# Antibody Fv variants against a Streptomyces OmpA-like protein

The target was the outer membrane protein OmpA-like peptidoglycan-associated protein from Streptomyces.

Target sequence, possibly a single domain: MTHELQAEVLFSRDSARLGGSARSRIASIAREIEQRAATRVRVAGFTDDLGSSTHGDVLSKQRADAVRDVLASELRPTAITVESRGFGERHPVASNATEAGRMKNRRVEISFT

Starting Fv, numbered sequentially along each chain: VH: QVQLVQSGAEVKKPGASVKVSCKGSGYTFIYSIMHWVRQAPGQRLEWIGEIRPKTRKTKYNQKFKGRVTLTVDISASTAYMELSSLRSEDTAVYYCARDNGDGELDIWGQGTLVTVSS VL: DVVMTQSPLSLPVTPGEPASISCRSSQSLLFSPNVNALNWYLQKPGQSPQLLIYGASNRASGVPDRFSGSGSGTDFTLKISRVEAEDVGVYYCMQSDEKPYTFGQGTKVEIK

The two are predicted to dock like this:
Amino acid sequence: MTHELQAEVLFSRDSARLGGSARSRIASIAREIEQRAATRVRVAGFTDDLGSSTHGDVLSKQRADAVRDVLASELRPTAITVESRGFGERHPVASNATEAGRMKNRRVEISFT
Amino acid sequence: QVQLVQSGAEVKKPGASVKVSCKGSGYTFIYSIMHWVRQAPGQRLEWIGEIRPKTRKTKYNQKFKGRVTLTVDISASTAYMELSSLRSEDTAVYYCARDNGDGELDIWGQGTLVTVSS
Amino acid sequence: DVVMTQSPLSLPVTPGEPASISCRSSQSLLFSPNVNALNWYLQKPGQSPQLLIYGASNRASGVPDRFSGSGSGTDFTLKISRVEAEDVGVYYCMQSDEKPYTFGQGTKVEIK
Repeated sequence: MTHELQAEVLFSRDSARLGGSARSRIASIAREIEQRAATRVRVAGFTDDLGSSTHGDVLSKQRADAVRDVLASELRPTAITVESRGFGERHPVASNATEAGRMKNRRVEISFT
Repeated sequence: QVQLVQSGAEVKKPGASVKVSCKGSGYTFIYSIMHWVRQAPGQRLEWIGEIRPKTRKTKYNQKFKGRVTLTVDISASTAYMELSSLRSEDTAVYYCARDNGDGELDIWGQGTLVTVSS
Repeated sequence: DVVMTQSPLSLPVTPGEPASISCRSSQSLLFSPNVNALNWYLQKPGQSPQLLIYGASNRASGVPDRFSGSGSGTDFTLKISRVEAEDVGVYYCMQSDEKPYTFGQGTKVEIK
């Protein structure tokens, strides 16, 4: 199961700081993880290709970690492992040539099994 | 320009220890993970472990448990791998490699030959 | 540990002809639905490994477009559309989904 969340829904511009509605949505996903009895949770952060690759690497990791921290705080702490990674701009799902494509690339993916 | 520069070749006797250095430049050292990988003659590449410079947290391949220690000197942007209780089968080229947090080893050092012989 | 199996282990090629290398993993390498934790490296004679392909299909910076990667899950392929003399060396796939990271046996590509 995978949830794809746009960065603009989760974070302020160029930030890894989560808003209140973003935290509530992540908490809802945590309840689904528990309902499905998942044991492995993975959080992947991504950017578009604007700015430096180094900045994208840092920001994507920080964003993935922020989401992971909310998930971890909401999950009962037993056999569920939660791992986060930042992938910067290296795995686009749409063209970076348009703003619409860049918006799709600015995302966090939450996967659980 | 991103570079990893390793210390020179070492010749050691069985039972000794070796410490290989890896100096990073052209990037922010604490935002990357440093990995160590070795290649014995005619063999495939073998992952030894990783260290996160910011936290100094390590993860080791269990094959090397108890014999390998990874450390960093953040002020010198340098990572170290120490391998103890050397055996002849530890003869290999040892590489450091940078990971930007996604498991992609994108920049490699030039390698350090460690020869273990009596 | 995740077992990585390459085929073939030796690949003599004629310059200008295509080449193809297979890599299989003992388990799925999907970190997320759009990210396979599968990388390809080239180790030219006397050199360190260099990253060619990351995430199964993305070319690393500076890698010529004659190199392409494909596959997902457990089965992956590296293709060279037209082999050049500078492409000789040993090609490795590596999984970075689960520690310890593990490499394939290597495929030695050489000019015949």

All structures and binding outcomes here were computed predictions, not measurements.

1. The light-chain N58H variant was predicted to engage the target about as strongly as the starting design. Asn58, in CDR-L2, had only grazed target Arg90 and His91, and histidine made no more of that loop. The starting sequence remained the working design.

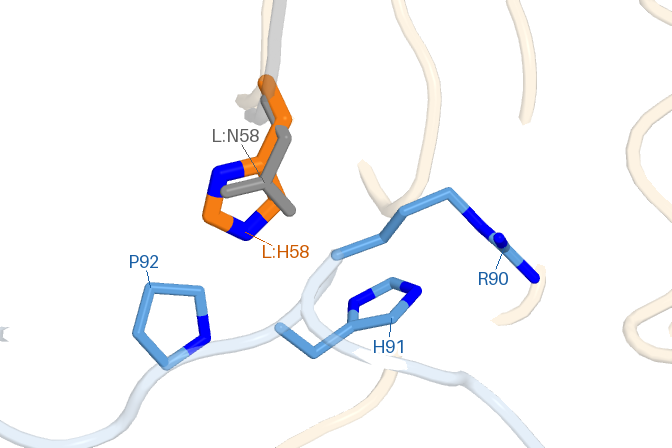
Light-chain N58H with target Arg90, His91 and Pro92, showing the old side chain in gray, the new one in orange and target residues in blue. The close-ups each come from a single predicted structure, whose polar contacts are dashed; the description keeps to bonds found in a majority of the models.

2. Carrying light-chain N58S, the binder was expected to attach with about equal firmness. The shorter serine gave up the marginal contacts with target Arg90 and His91, and light-chain Asp97 lost its backbone hydrogen bond to target Arg85. Asn58 had apparently contributed little. The mutation was not kept.

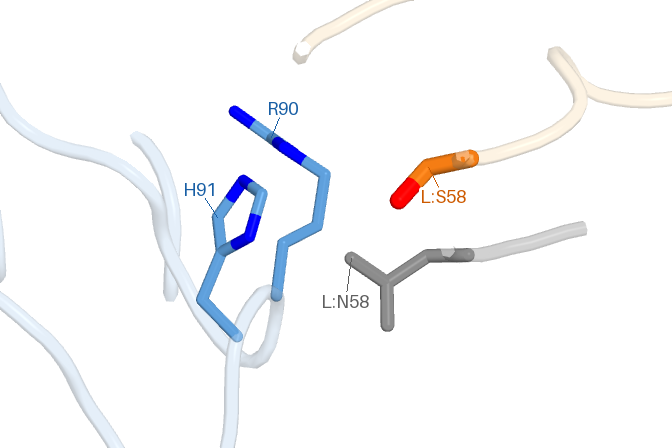
Light-chain N58S with target Arg90 and His91.

3. After light-chain V35L, the binder was predicted to bind more loosely. Val35, in CDR-L1, lay against an aromatic patch formed by target Phe46, Phe87 and His91, and leucine met the same residues. Elsewhere in the light chain, Phe31 gained a backbone hydrogen bond to target Arg42 and Asp97 lost its own to target Arg85. That loss had been tolerated in variant 2, so a poorer fit of the longer side chain seemed the likelier cause. Valine stayed.

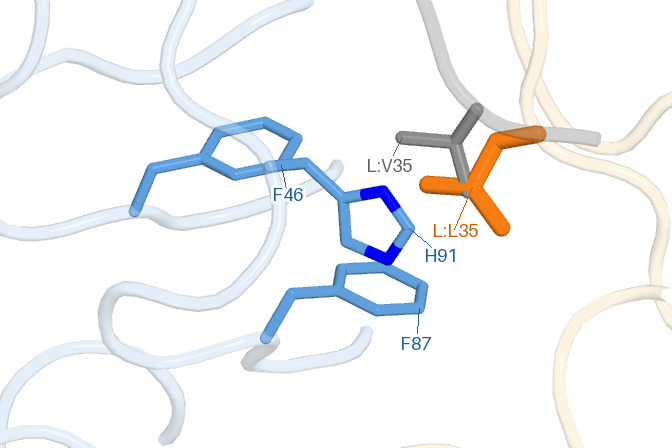
Light-chain V35L with target Phe46, Phe87 and His91.

4. The light-chain V35N variant was predicted to engage the target far less strongly than the working design. The complex could not be modelled reliably, leaving its contacts unknown. Asparagine is close to valine in size but polar, and burying its amide against target Phe46 and Phe87 would plausibly cost hydrogen bonds to water without replacing them. Valine was again retained.

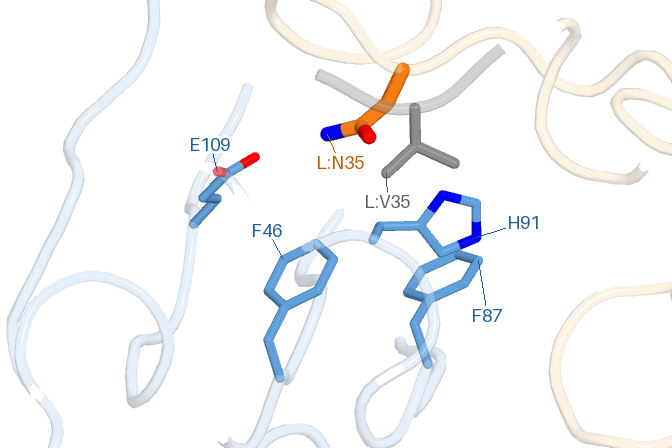
Light-chain V35N laid onto the working design's pose, with target Phe46, Phe87, His91 and Glu109.

5. With heavy-chain G101T, the modelled attachment was about as firm as before. Gly101, in CDR-H3, had skimmed target Arg85 and Gly86, while threonine brushed target Asp57, Gly86, Phe87 and Arg90. Neighbouring heavy-chain Asp102 changed partners, moving its salt bridge from target Arg90 to Lys61 and its packing from target Phe87 to Arg85. The exchanges may have cancelled out, and the mutation was set aside.

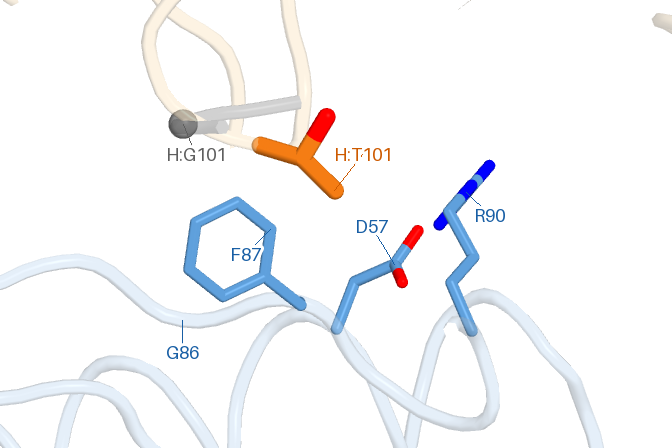
Heavy-chain G101T with target Asp57, Gly86, Phe87 and Arg90.

6. After heavy-chain N100R, predicted binding was tighter. Asn100, in CDR-H3, had made only glancing contact with target Asp57 and Arg90. The new arginine placed its positive charge near target Arg90, normally an unfavorable arrangement, so the contacts did not explain the gain. This variant became the working design.

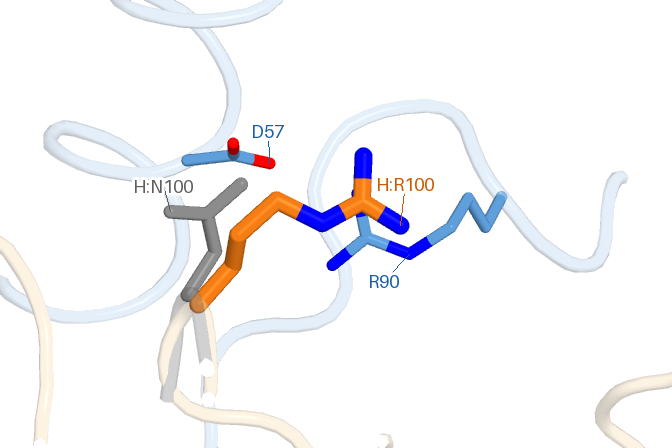
Heavy-chain N100R with target Asp57 and Arg90.

7. The heavy-chain R100E variant was computed to engage the target less strongly than the working design. Where arginine had been near target Arg90, glutamate met a different like charge, Asp57 on the target's helix. Heavy-chain Glu104 also lost its salt bridge to target Arg90, and light-chain Asn34 its contact with target Val93. Repulsion between the acids and those losses may both have contributed. Arg100 was kept.

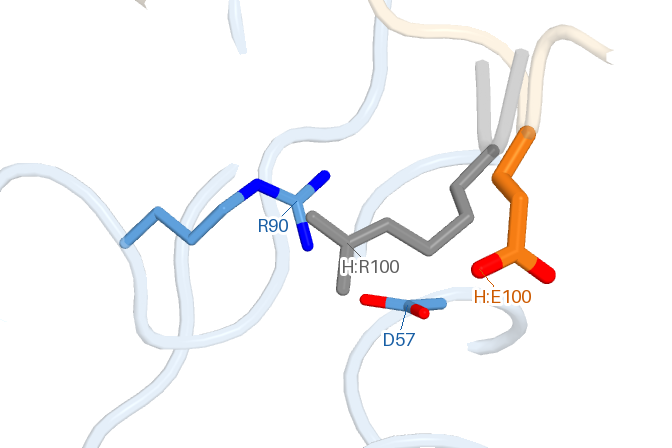
Heavy-chain R100E with target Asp57 and Arg90.

8. Carrying light-chain N58Y, the binder was expected to attach more firmly. Asparagine had scarcely reached target His91, whereas tyrosine rested against His91 and Pro92 and hydrogen-bonded to the Pro92 backbone. Its large ring apparently spanned a gap that histidine and serine had not. Elsewhere, heavy-chain Arg100 gained a salt bridge to target Asp57, heavy-chain Tyr31 met target Thr54, and light-chain Pro33 met target Glu109. Tyr58 joined Arg100 in the working design.

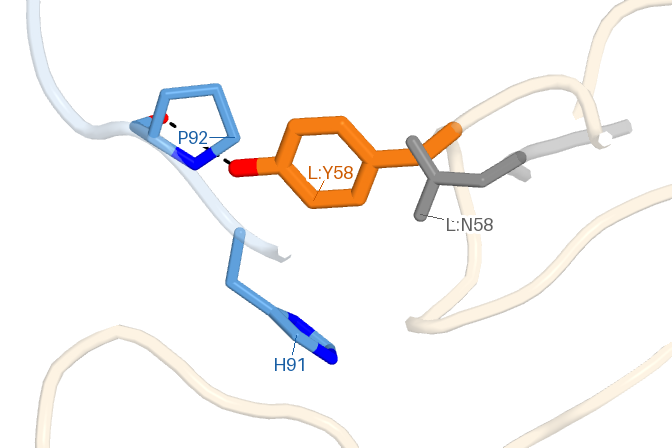
Light-chain N58Y with target His91 and Pro92.

9. After light-chain N34H, the binder was predicted to bind much as before. Asn34, in CDR-L1, had packed against target Val93 and Glu109 and hydrogen-bonded to target Glu4 and Glu109. Histidine preserved the packing and both the side-chain and backbone bonds to Glu109, losing only the bond to Glu4, which therefore seemed dispensable. The working design kept asparagine.

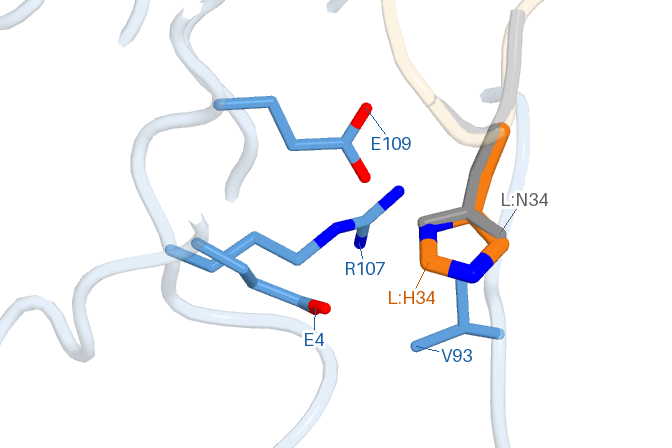
Light-chain N34H with target Glu4, Val93, Arg107 and Glu109.

10. The heavy-chain D102G variant was predicted to engage the target more strongly than the working design. Removing this CDR-H3 side chain gave up packing against target Phe87 and a salt bridge to target Arg90, leaving the backbone hydrogen bond to target Arg85. The contacts alone did not account for the improvement. Glycine may have relaxed the loop or avoided the cost of stripping water from a carboxylate. The mutation was carried forward.

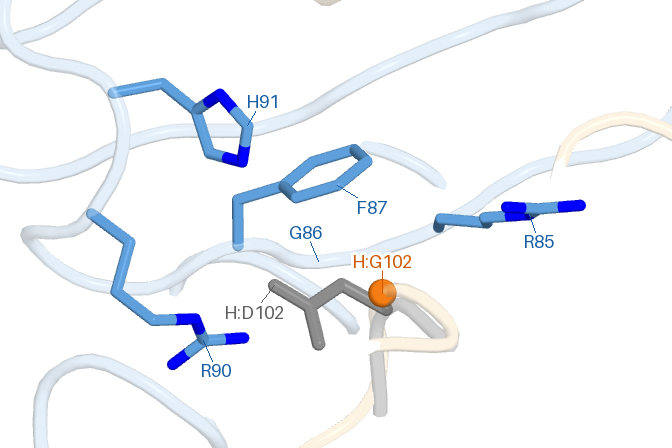
Heavy-chain D102G with target Arg85, Gly86, Phe87, Arg90 and His91.

11. Carrying light-chain Y58W, the binder was expected to hold the target about as firmly as the working design did. Tryptophan covered target His91 and Pro92 as tyrosine had, but lacked the hydrogen bond to the Pro92 backbone. This suggested that packing by a large aromatic side chain mattered more than the hydroxyl. Tyrosine stayed.

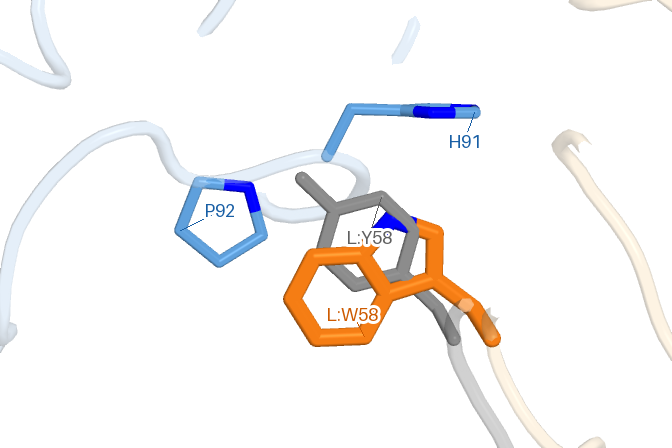
Light-chain Y58W with target His91 and Pro92.

12. After light-chain F31V, predicted binding was looser. Phe31, in CDR-L1, had spread across target Arg42, Ala44, Glu83 and Arg85 on the strands and Phe87 in the adjoining loop. Valine packed only against Arg42 and added a backbone hydrogen bond to target Ser111. Heavy-chain Glu104 gained contact with target Phe87, while light-chain Asp97 gained a backbone hydrogen bond to target Arg40 but approached the like charge of target Glu83. The new contacts probably could not replace the ring's broad coverage, and phenylalanine was retained.

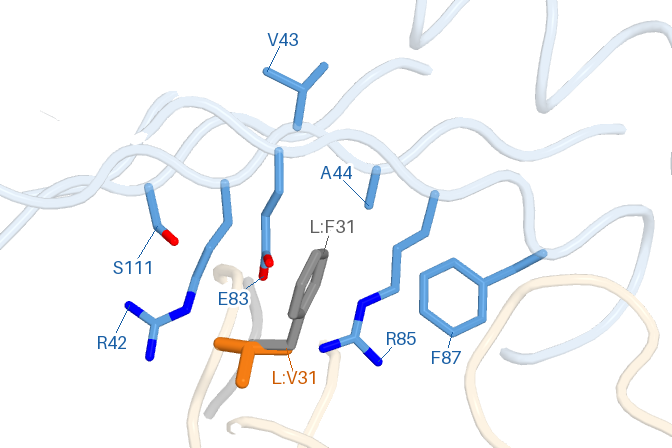
Light-chain F31V with target Arg42, Val43, Ala44, Glu83, Arg85, Phe87 and Ser111.

13. The light-chain Y101E variant was computed to engage the target about as strongly as the working design. Tyr101, in CDR-L3, had only brushed target Arg85, and glutamate found no lasting partner. Light-chain Glu98 gained a salt bridge to target Arg42 while heavy-chain Glu104 lost its hydrogen bond to target His91, perhaps an even trade. The mutation was not kept.

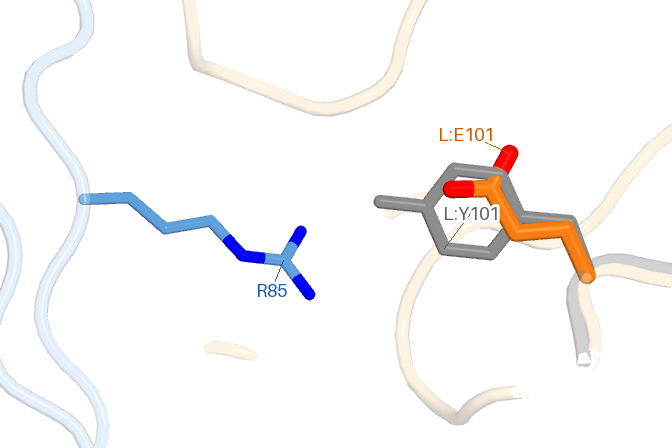
Light-chain Y101E with target Arg85.

14. With light-chain S96Y, the expected firmness of attachment was essentially unchanged. This CDR-L3 position hydrogen-bonded to target Arg85 through its backbone, which tyrosine could do as well as serine. Heavy-chain Glu104 gained packing against target Phe87 and Arg90 without clear benefit. Serine stayed.

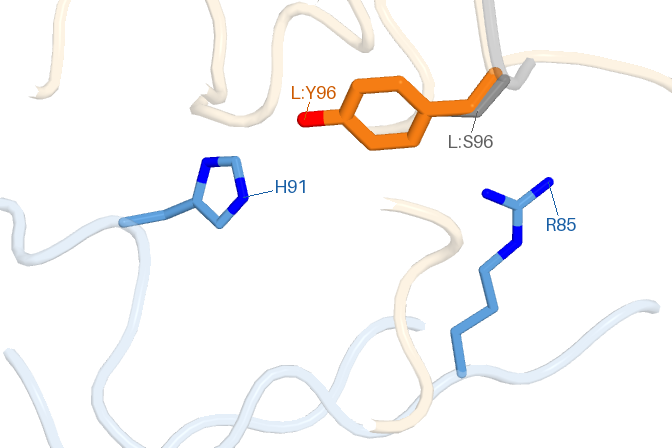
Light-chain S96Y with target Arg85 and His91.

The highest-ranked design combined heavy-chain N100R and D102G with light-chain N58Y. It ranked far above the start in predicted binding, and its interface was modelled with confidence.

Final sequence: VH: QVQLVQSGAEVKKPGASVKVSCKGSGYTFIYSIMHWVRQAPGQRLEWIGEIRPKTRKTKYNQKFKGRVTLTVDISASTAYMELSSLRSEDTAVYYCARDRGGGELDIWGQGTLVTVSS VL: DVVMTQSPLSLPVTPGEPASISCRSSQSLLFSPNVNALNWYLQKPGQSPQLLIYGASYRASGVPDRFSGSGSGTDFTLKISRVEAEDVGVYYCMQSDEKPYTFGQGTKVEIK

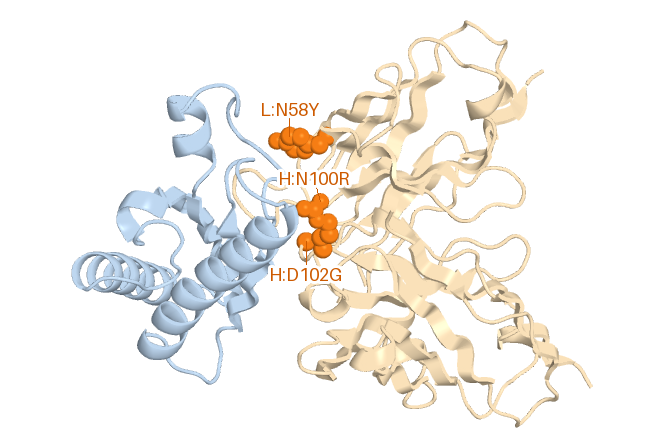
The final complex, with the target in pale blue, the binder in pale orange and the changes at heavy-chain 100 and 102 and light-chain 58 as orange spheres.

Against this target, the predictions favored well-fitted light-chain packing: a broad aromatic ring at position 31 over the target's strands, a compact nonpolar valine at 35 against target Phe46, Phe87 and His91, and tyrosine or tryptophan at 58 against target His91 and Pro92. In the heavy chain, they favored arginine at 100, which paired with target Asp57 in the final model, and glycine over aspartate at 102.

Polar contacts surrounded these positions. Light-chain Asp97 paired with target Arg40 and Arg42, heavy-chain Glu104 paired with target Arg90, and light-chain Ser32 hydrogen-bonded to target Glu109, though none was tested by mutation. Light-chain 34 accepted either asparagine or histidine as a partner for target Glu109, and the substitutions tried at light-chain 96 and 101 and heavy-chain 101 made little difference. The predictions disfavored shrinking light-chain Phe31 to valine, placing an acid at heavy-chain 100, lengthening light-chain Val35 to leucine and, most of all, replacing that valine with polar asparagine.